The target is an NTF2 fold immunity protein from Pseudomonas.

Target sequence: MKTETSKQVLIDFLTRMHHWEDAFYHKQEELDENGEDDSETVKEYKKQLEAIFEEFTINDSKNSERIIDMGCTFPTTYNPNDKIIPVEINDNEAVYLVEQSTGFKSTFRFTLTKSKETWFILKKERLTHNTTWARSTI

Starting nanobody, numbered sequentially along the chain: EVQLVESGGGLVQPGGSLRLSCTASGMILEILMMGWYRQAPGNQRELAATIYGSGRTEYADSVKGRFTISRDKNTVYLQMNSLKPEDTAVYYCHLYAYLSETSAVDYWGQGTQVTVSS

The predicted pose of the binder on its target:
Amino acid sequence: MKTETSKQVLIDFLTRMHHWEDAFYHKQEELDENGEDDSETVKEYKKQLEAIFEEFTINDSKNSERIIDMGCTFPTTYNPNDKIIPVEINDNEAVYLVEQSTGFKSTFRFTLTKSKETWFILKKERLTHNTTWARSTI
Amino acid sequence: EVQLVESGGGLVQPGGSLRLSCTASGMILEILMMGWYRQAPGNQRELAATIYGSGRTEYADSVKGRFTISRDKNTVYLQMNSLKPEDTAVYYCHLYAYLSETSAVDYWGQGTQVTVSS
């Protein structure tokens, strides 16, 4: 029985990334305040991030940049409370805008694709100040 | 107005099984996450198992293959098999849900003690 939609998958990704970003940011802050080394924490969180990306994104070298540079901000980049606007939804492809409510207040454009009844994020783009879309690290 | 009703838990020998349940009541637009976090004495609360809105699941590495989470409407169940002493903890039902399209809120249960001891 098929139960997932592209919107549910996008929201799951935003939710999972939101919690991962929040946890990693605060754990690093705690270690820094205590003067403690973060190398084991980085290894642990990298493994978690790799698992999220394997589950939610198309395996493409362009989608792997976040795993190499795991920087996090506060407020988080992803938040399920951000406004999600459908642009185009077809049987095998879906496009959504995500408008950040906090932080840099960027507008992202997510393209999702369906493979064997499972939705994956194909790419993420960010609206530039010139009103064009540029590839953005997921 | 949202309330979580937990049941299950208790004392069991190593290798035994327990089943936890948690039901969310109240005005909920959409469930984003529902499952359990656990906290052993002296440790921070950590994720044990959860179901996301799409039906996808996530498990802590330490429980994979032994715990199974499932959902029926606003109730989630955690089947805990092959229990080990290190599973001893208070298990808190966790709900993350939209109350409106841009307002997701966390709710926590009162906690259920699970003790694995010979």

Every structure and outcome here is a computational prediction, and none has been tested at the bench.

The first design makes the change L29->F in the binder's CDR1, where the leucine has no consistent contact with the target. Predicted affinity is far lower, and the binder can no longer be placed reliably. Contacts don't explain this, though the leucine may support the loop in a way that a bulkier ring cannot. The starting nanobody remains the incumbent, the design on which the next change is made.

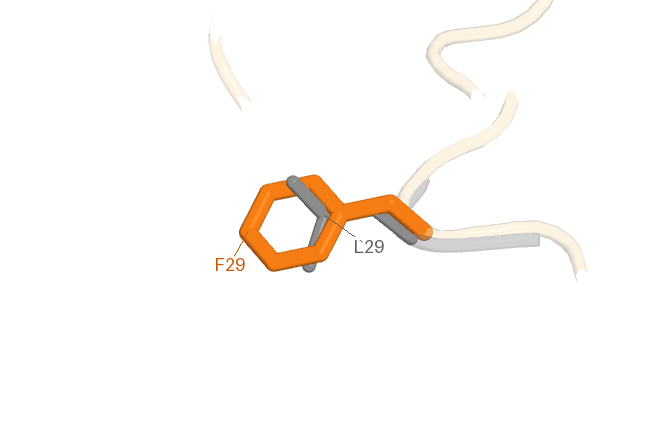
L29->F, with the old side chain in gray and the new one in orange; target residues, blue in other close-ups, are too distant to be drawn. These views use one predicted model apiece and draw its polar contacts as dashes; the discussion ignores those that don't recur across predictions.

Over in CDR3, T102->N replaces a threonine that only grazes the target's N81. The change is expected to help, and it is carried forward. The asparagine rests against N81, so its longer polar side chain may simply reach this target loop better. Elsewhere, a salt bridge between binder D61 and target K47 disappears.

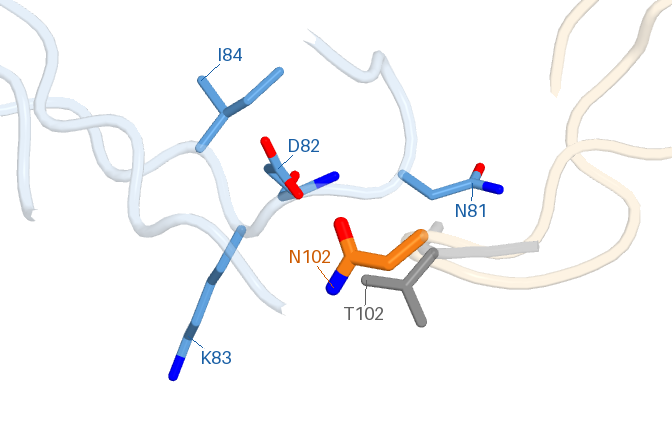
T102->N beside target residues N81, D82, K83 and I84.

R56->Y changes a well-connected CDR2 residue. The arginine forms salt bridges with the target's E4 and E55, lies against its V9 and F56, and hydrogen bonds to its backbone at E55 and W119. The swap is computed to be strongly unfavorable, so the incumbent stands. Tyrosine contacts target R16 and E55, but the salt bridges are gone, and neighboring binder residues lose contacts with Q8 and D12. In this setting, a neutral ring apparently cannot make up for those losses.

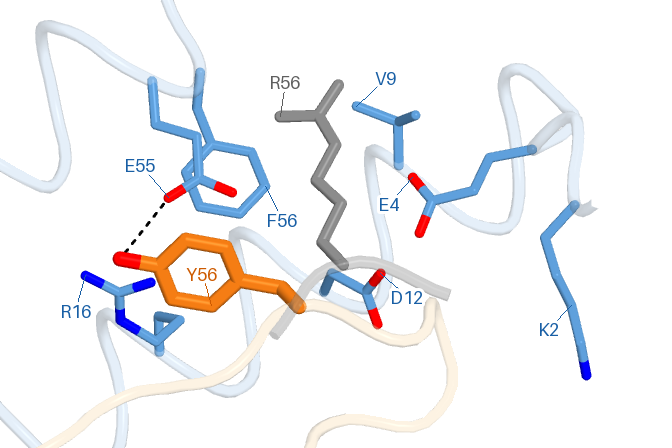
R56->Y among target residues including E4, R16, E55 and F56.

Nearby, G53->H adds a side chain to a glycine whose backbone hydrogen bonds to target Q8 and D12. This is expected to hurt badly, and no dependable binding arrangement emerges. With the backbone so close to the target helix, there is probably no room for histidine. The glycine stays.

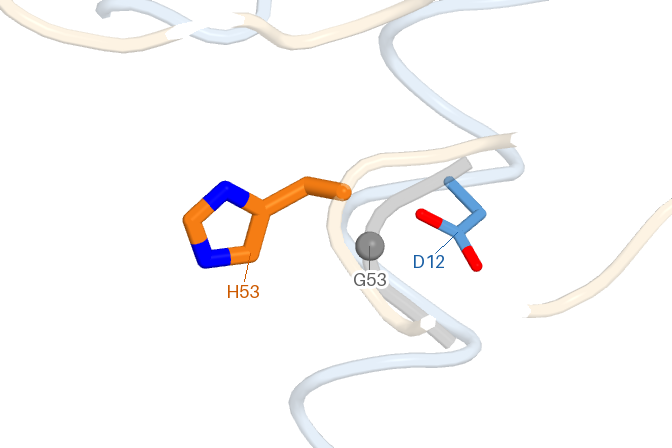
G53->H with the target's D12.

Back in CDR1, E30->S shortens a glutamate that just brushes target I11. Predicted affinity falls sharply, and the change is dropped. Serine finds no lasting partner, and among other small rearrangements, binder N102 comes away from target N81. So faint an original contact hardly explains the result; the glutamate's charge or its influence on the loop may matter.

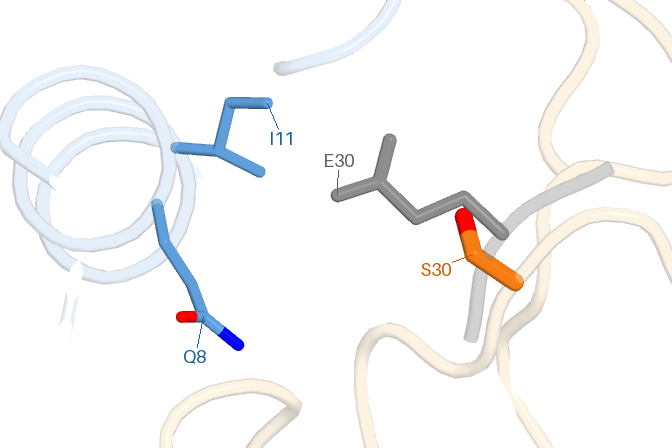
E30->S near the target's Q8 and I11.

R56->K keeps the positive charge at the binder position that pairs with target E4 and E55. It is computed to be much less favorable than the incumbent, which is retained, and the modelled complex becomes uncertain. Charge alone seems insufficient: lysine lacks the flat guanidinium group that lets arginine donate hydrogen bonds in several directions at once.

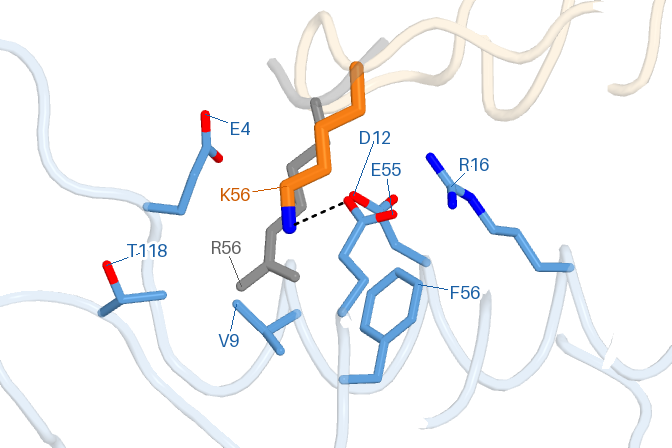
R56->K with target residues including E4, V9, E55 and F56.

In CDR3, A104->L enlarges an alanine whose backbone hydrogen bonds to target N81. Predicted affinity is much lower, with no trustworthy placement of the binder, so alanine is kept. A plausible reading is that leucine crowds the target loop and prevents the close approach that this bond needs.

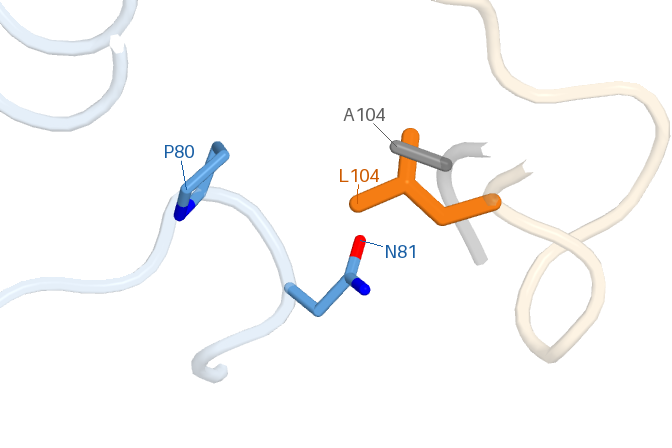
A104->L, laid onto the earlier design's pose, with target P80 and N81.

Y52->F removes the hydroxyl from a CDR2 tyrosine that sits against target D12 and R16. The change is computed to be favorable and joins N102 in the incumbent. Phenylalanine keeps both contacts. Binder D106 gains a hydrogen bond to target H19, while the backbone bonds from binder G53 to Q8 and from S54 to D12 are lost. The ring seems to be the useful part, and shedding the hydroxyl may let it settle differently on the helix.

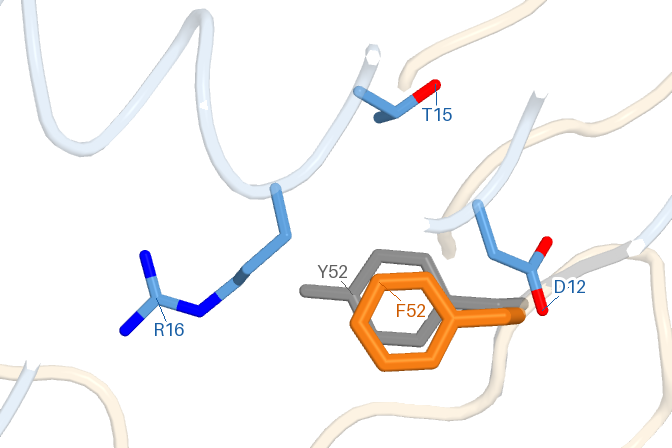
Y52->F against target residues D12, T15 and R16.

Two positions along, S54->K replaces a serine that touches target Q8 and hydrogen bonds to D12. This is expected to hurt a great deal and is not kept. No clear binding mode is found. Lysine might look like a natural partner for aspartate, but it is probably too long to use the serine's close contact.

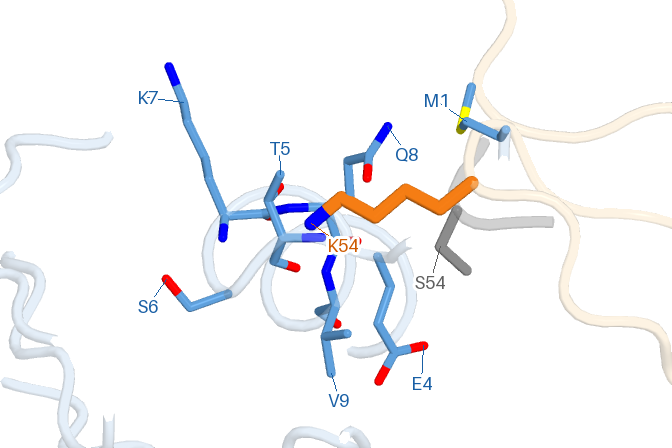
S54->K, laid onto the earlier design's pose, with target residues including E4, K7, Q8 and V9.

N102->Y revisits the CDR3 asparagine that rests on target N81. Predicted affinity is lower, so asparagine stays. The tyrosine lies against target D82 and K83 instead, and binder L32 loses touch with target I11. Of the three residues tried here, asparagine engages N81 best, which suggests that this contact is worth more than extra reach.

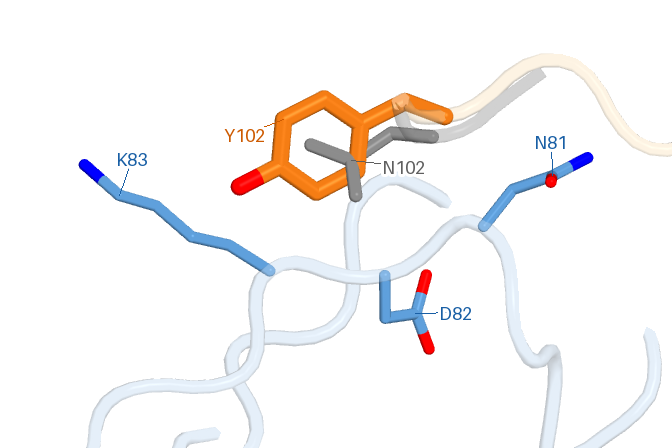
N102->Y alongside the target's N81, D82 and K83.

R56->Y now comes up on the incumbent carrying F52, where the arginine still bridges to target E4 and E55 and keeps its other contacts. This time the change is expected to help, and it is adopted. The binder shifts on the target, with Y56 lying against target R16, possibly a favorable pairing of aromatic ring and positive charge. Binder M33 gains a contact with target H19, and binder E30 hydrogen bonds to Q8, although it also nears the negatively charged D12. Some packing against target Q8, I11 and D12 is lost.

The two R56->Y designs differ only by the hydroxyl at binder position 52. Its removal may open up a pose that suits Y56, a reminder that the effect of a change can depend on its neighbors.

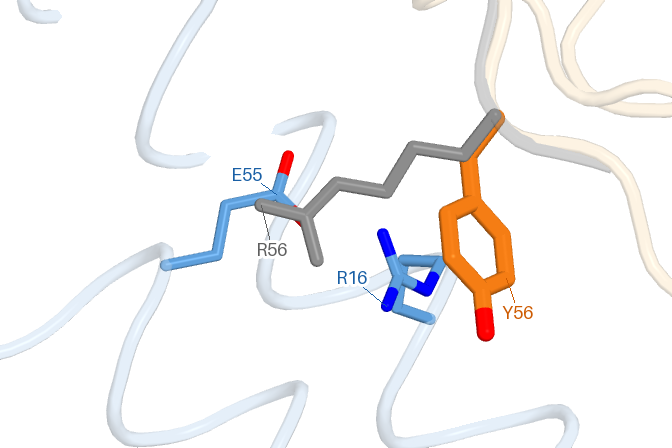
R56->Y, with the old binder laid onto the new pose, near target R16 and E55.

Next door, G55->Q alters a CDR2 glycine with no persistent target contact. It is computed to be highly unfavorable and is discarded. Glutamine makes no persistent contact either, so the interface offers no explanation. The turn may need backbone angles that glycine adopts most easily.

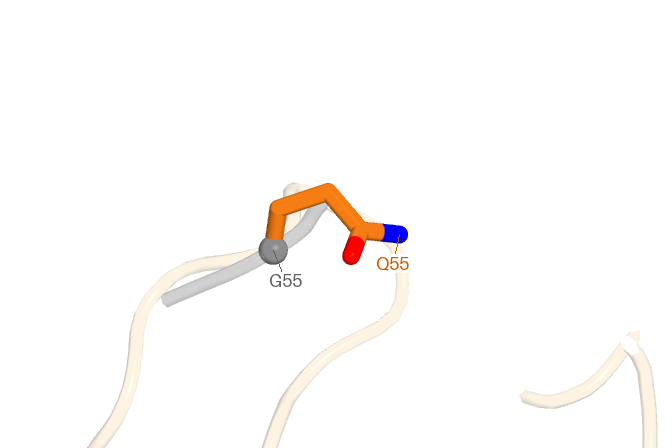
G55->Q, with no target residue near enough to be drawn.

Y98->F takes the hydroxyl off a CDR3 tyrosine that nestles against target I11 and P80 and hydrogen bonds to the P80 backbone. The change is expected to hurt, and tyrosine is retained. Phenylalanine still meets P80 but loses the hydrogen bond and the I11 contact, while binder M33 parts from target T15. This hydroxyl has a specific partner and likely helps hold the ring in place.

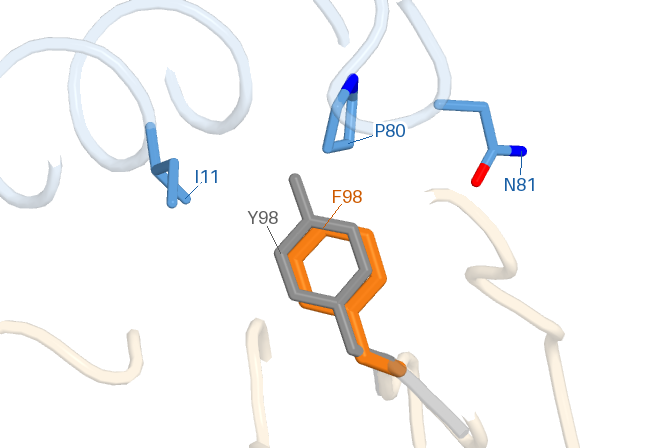
Y98->F with target residues I11, P80 and N81.

Y96->F makes the same swap at a CDR3 tyrosine lying against target H18 and P80. Predicted affinity is essentially unchanged, and the incumbent keeps Y96. Phenylalanine preserves both contacts, suggesting that the ring does the work here.

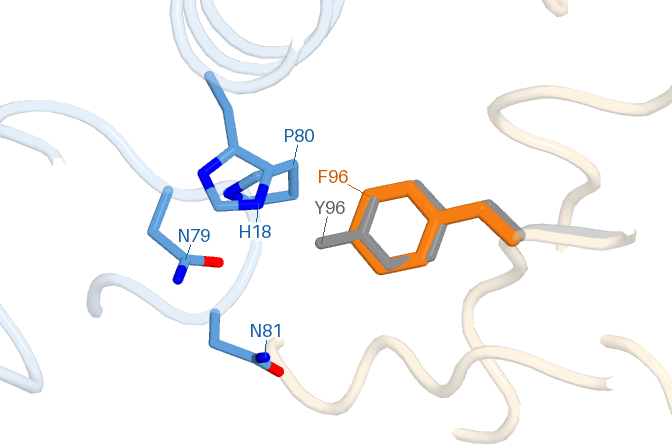
Y96->F with target residues H18, N79, P80 and N81.

S103->V replaces a CDR3 serine at the fringe of target N81. The change is computed to be about neutral, so serine stays. Valine makes the same glancing contact, and the position probably contributes little with either side chain.

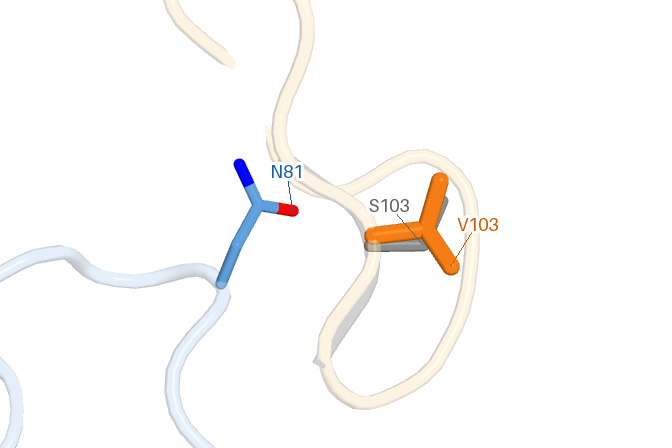
S103->V next to the target's N81.

The best design overall is Y52->F/R56->Y/T102->N. Its predicted affinity is far higher than the starting nanobody's, and its interface is modelled with confidence.

Final sequence: EVQLVESGGGLVQPGGSLRLSCTASGMILEILMMGWYRQAPGNQRELAATIFGSGYTEYADSVKGRFTISRDKNTVYLQMNSLKPEDTAVYYCHLYAYLSENSAVDYWGQGTQVTVSS

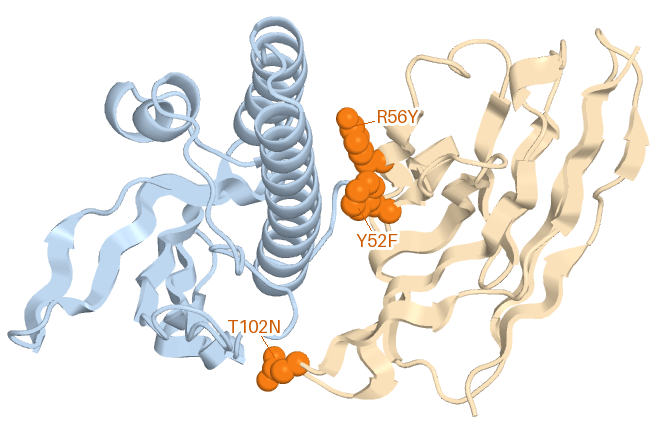
The final complex, with the target in pale blue, the binder in pale orange and the side chains that differ from the start as orange spheres.

The predictions favor a binder that holds two parts of this target together: the helix running through Q8, T15, R16 and H19, and the loop at P80 and N81. On the helix, they favor hydrophobic and aromatic side chains, namely binder M33, F52 and Y56, with hydrogen bonds from E30 and E58. Tyrosine at 56 is preferred only alongside F52; with Y52, arginine does far better than either tyrosine or lysine. On the loop, they favor an aromatic ring at binder position 96, a tyrosine with its hydroxyl at 98, asparagine at 102, and a small residue at 104 whose backbone can reach N81.

The predictions argue against adding bulk where the binder approaches closely, as tried at G53, S54 and A104, and against a large ring at 102. They also favor keeping binder L29, E30 and G55, whose replacements were computed to be very costly even though the original residues had little or no target contact at the time.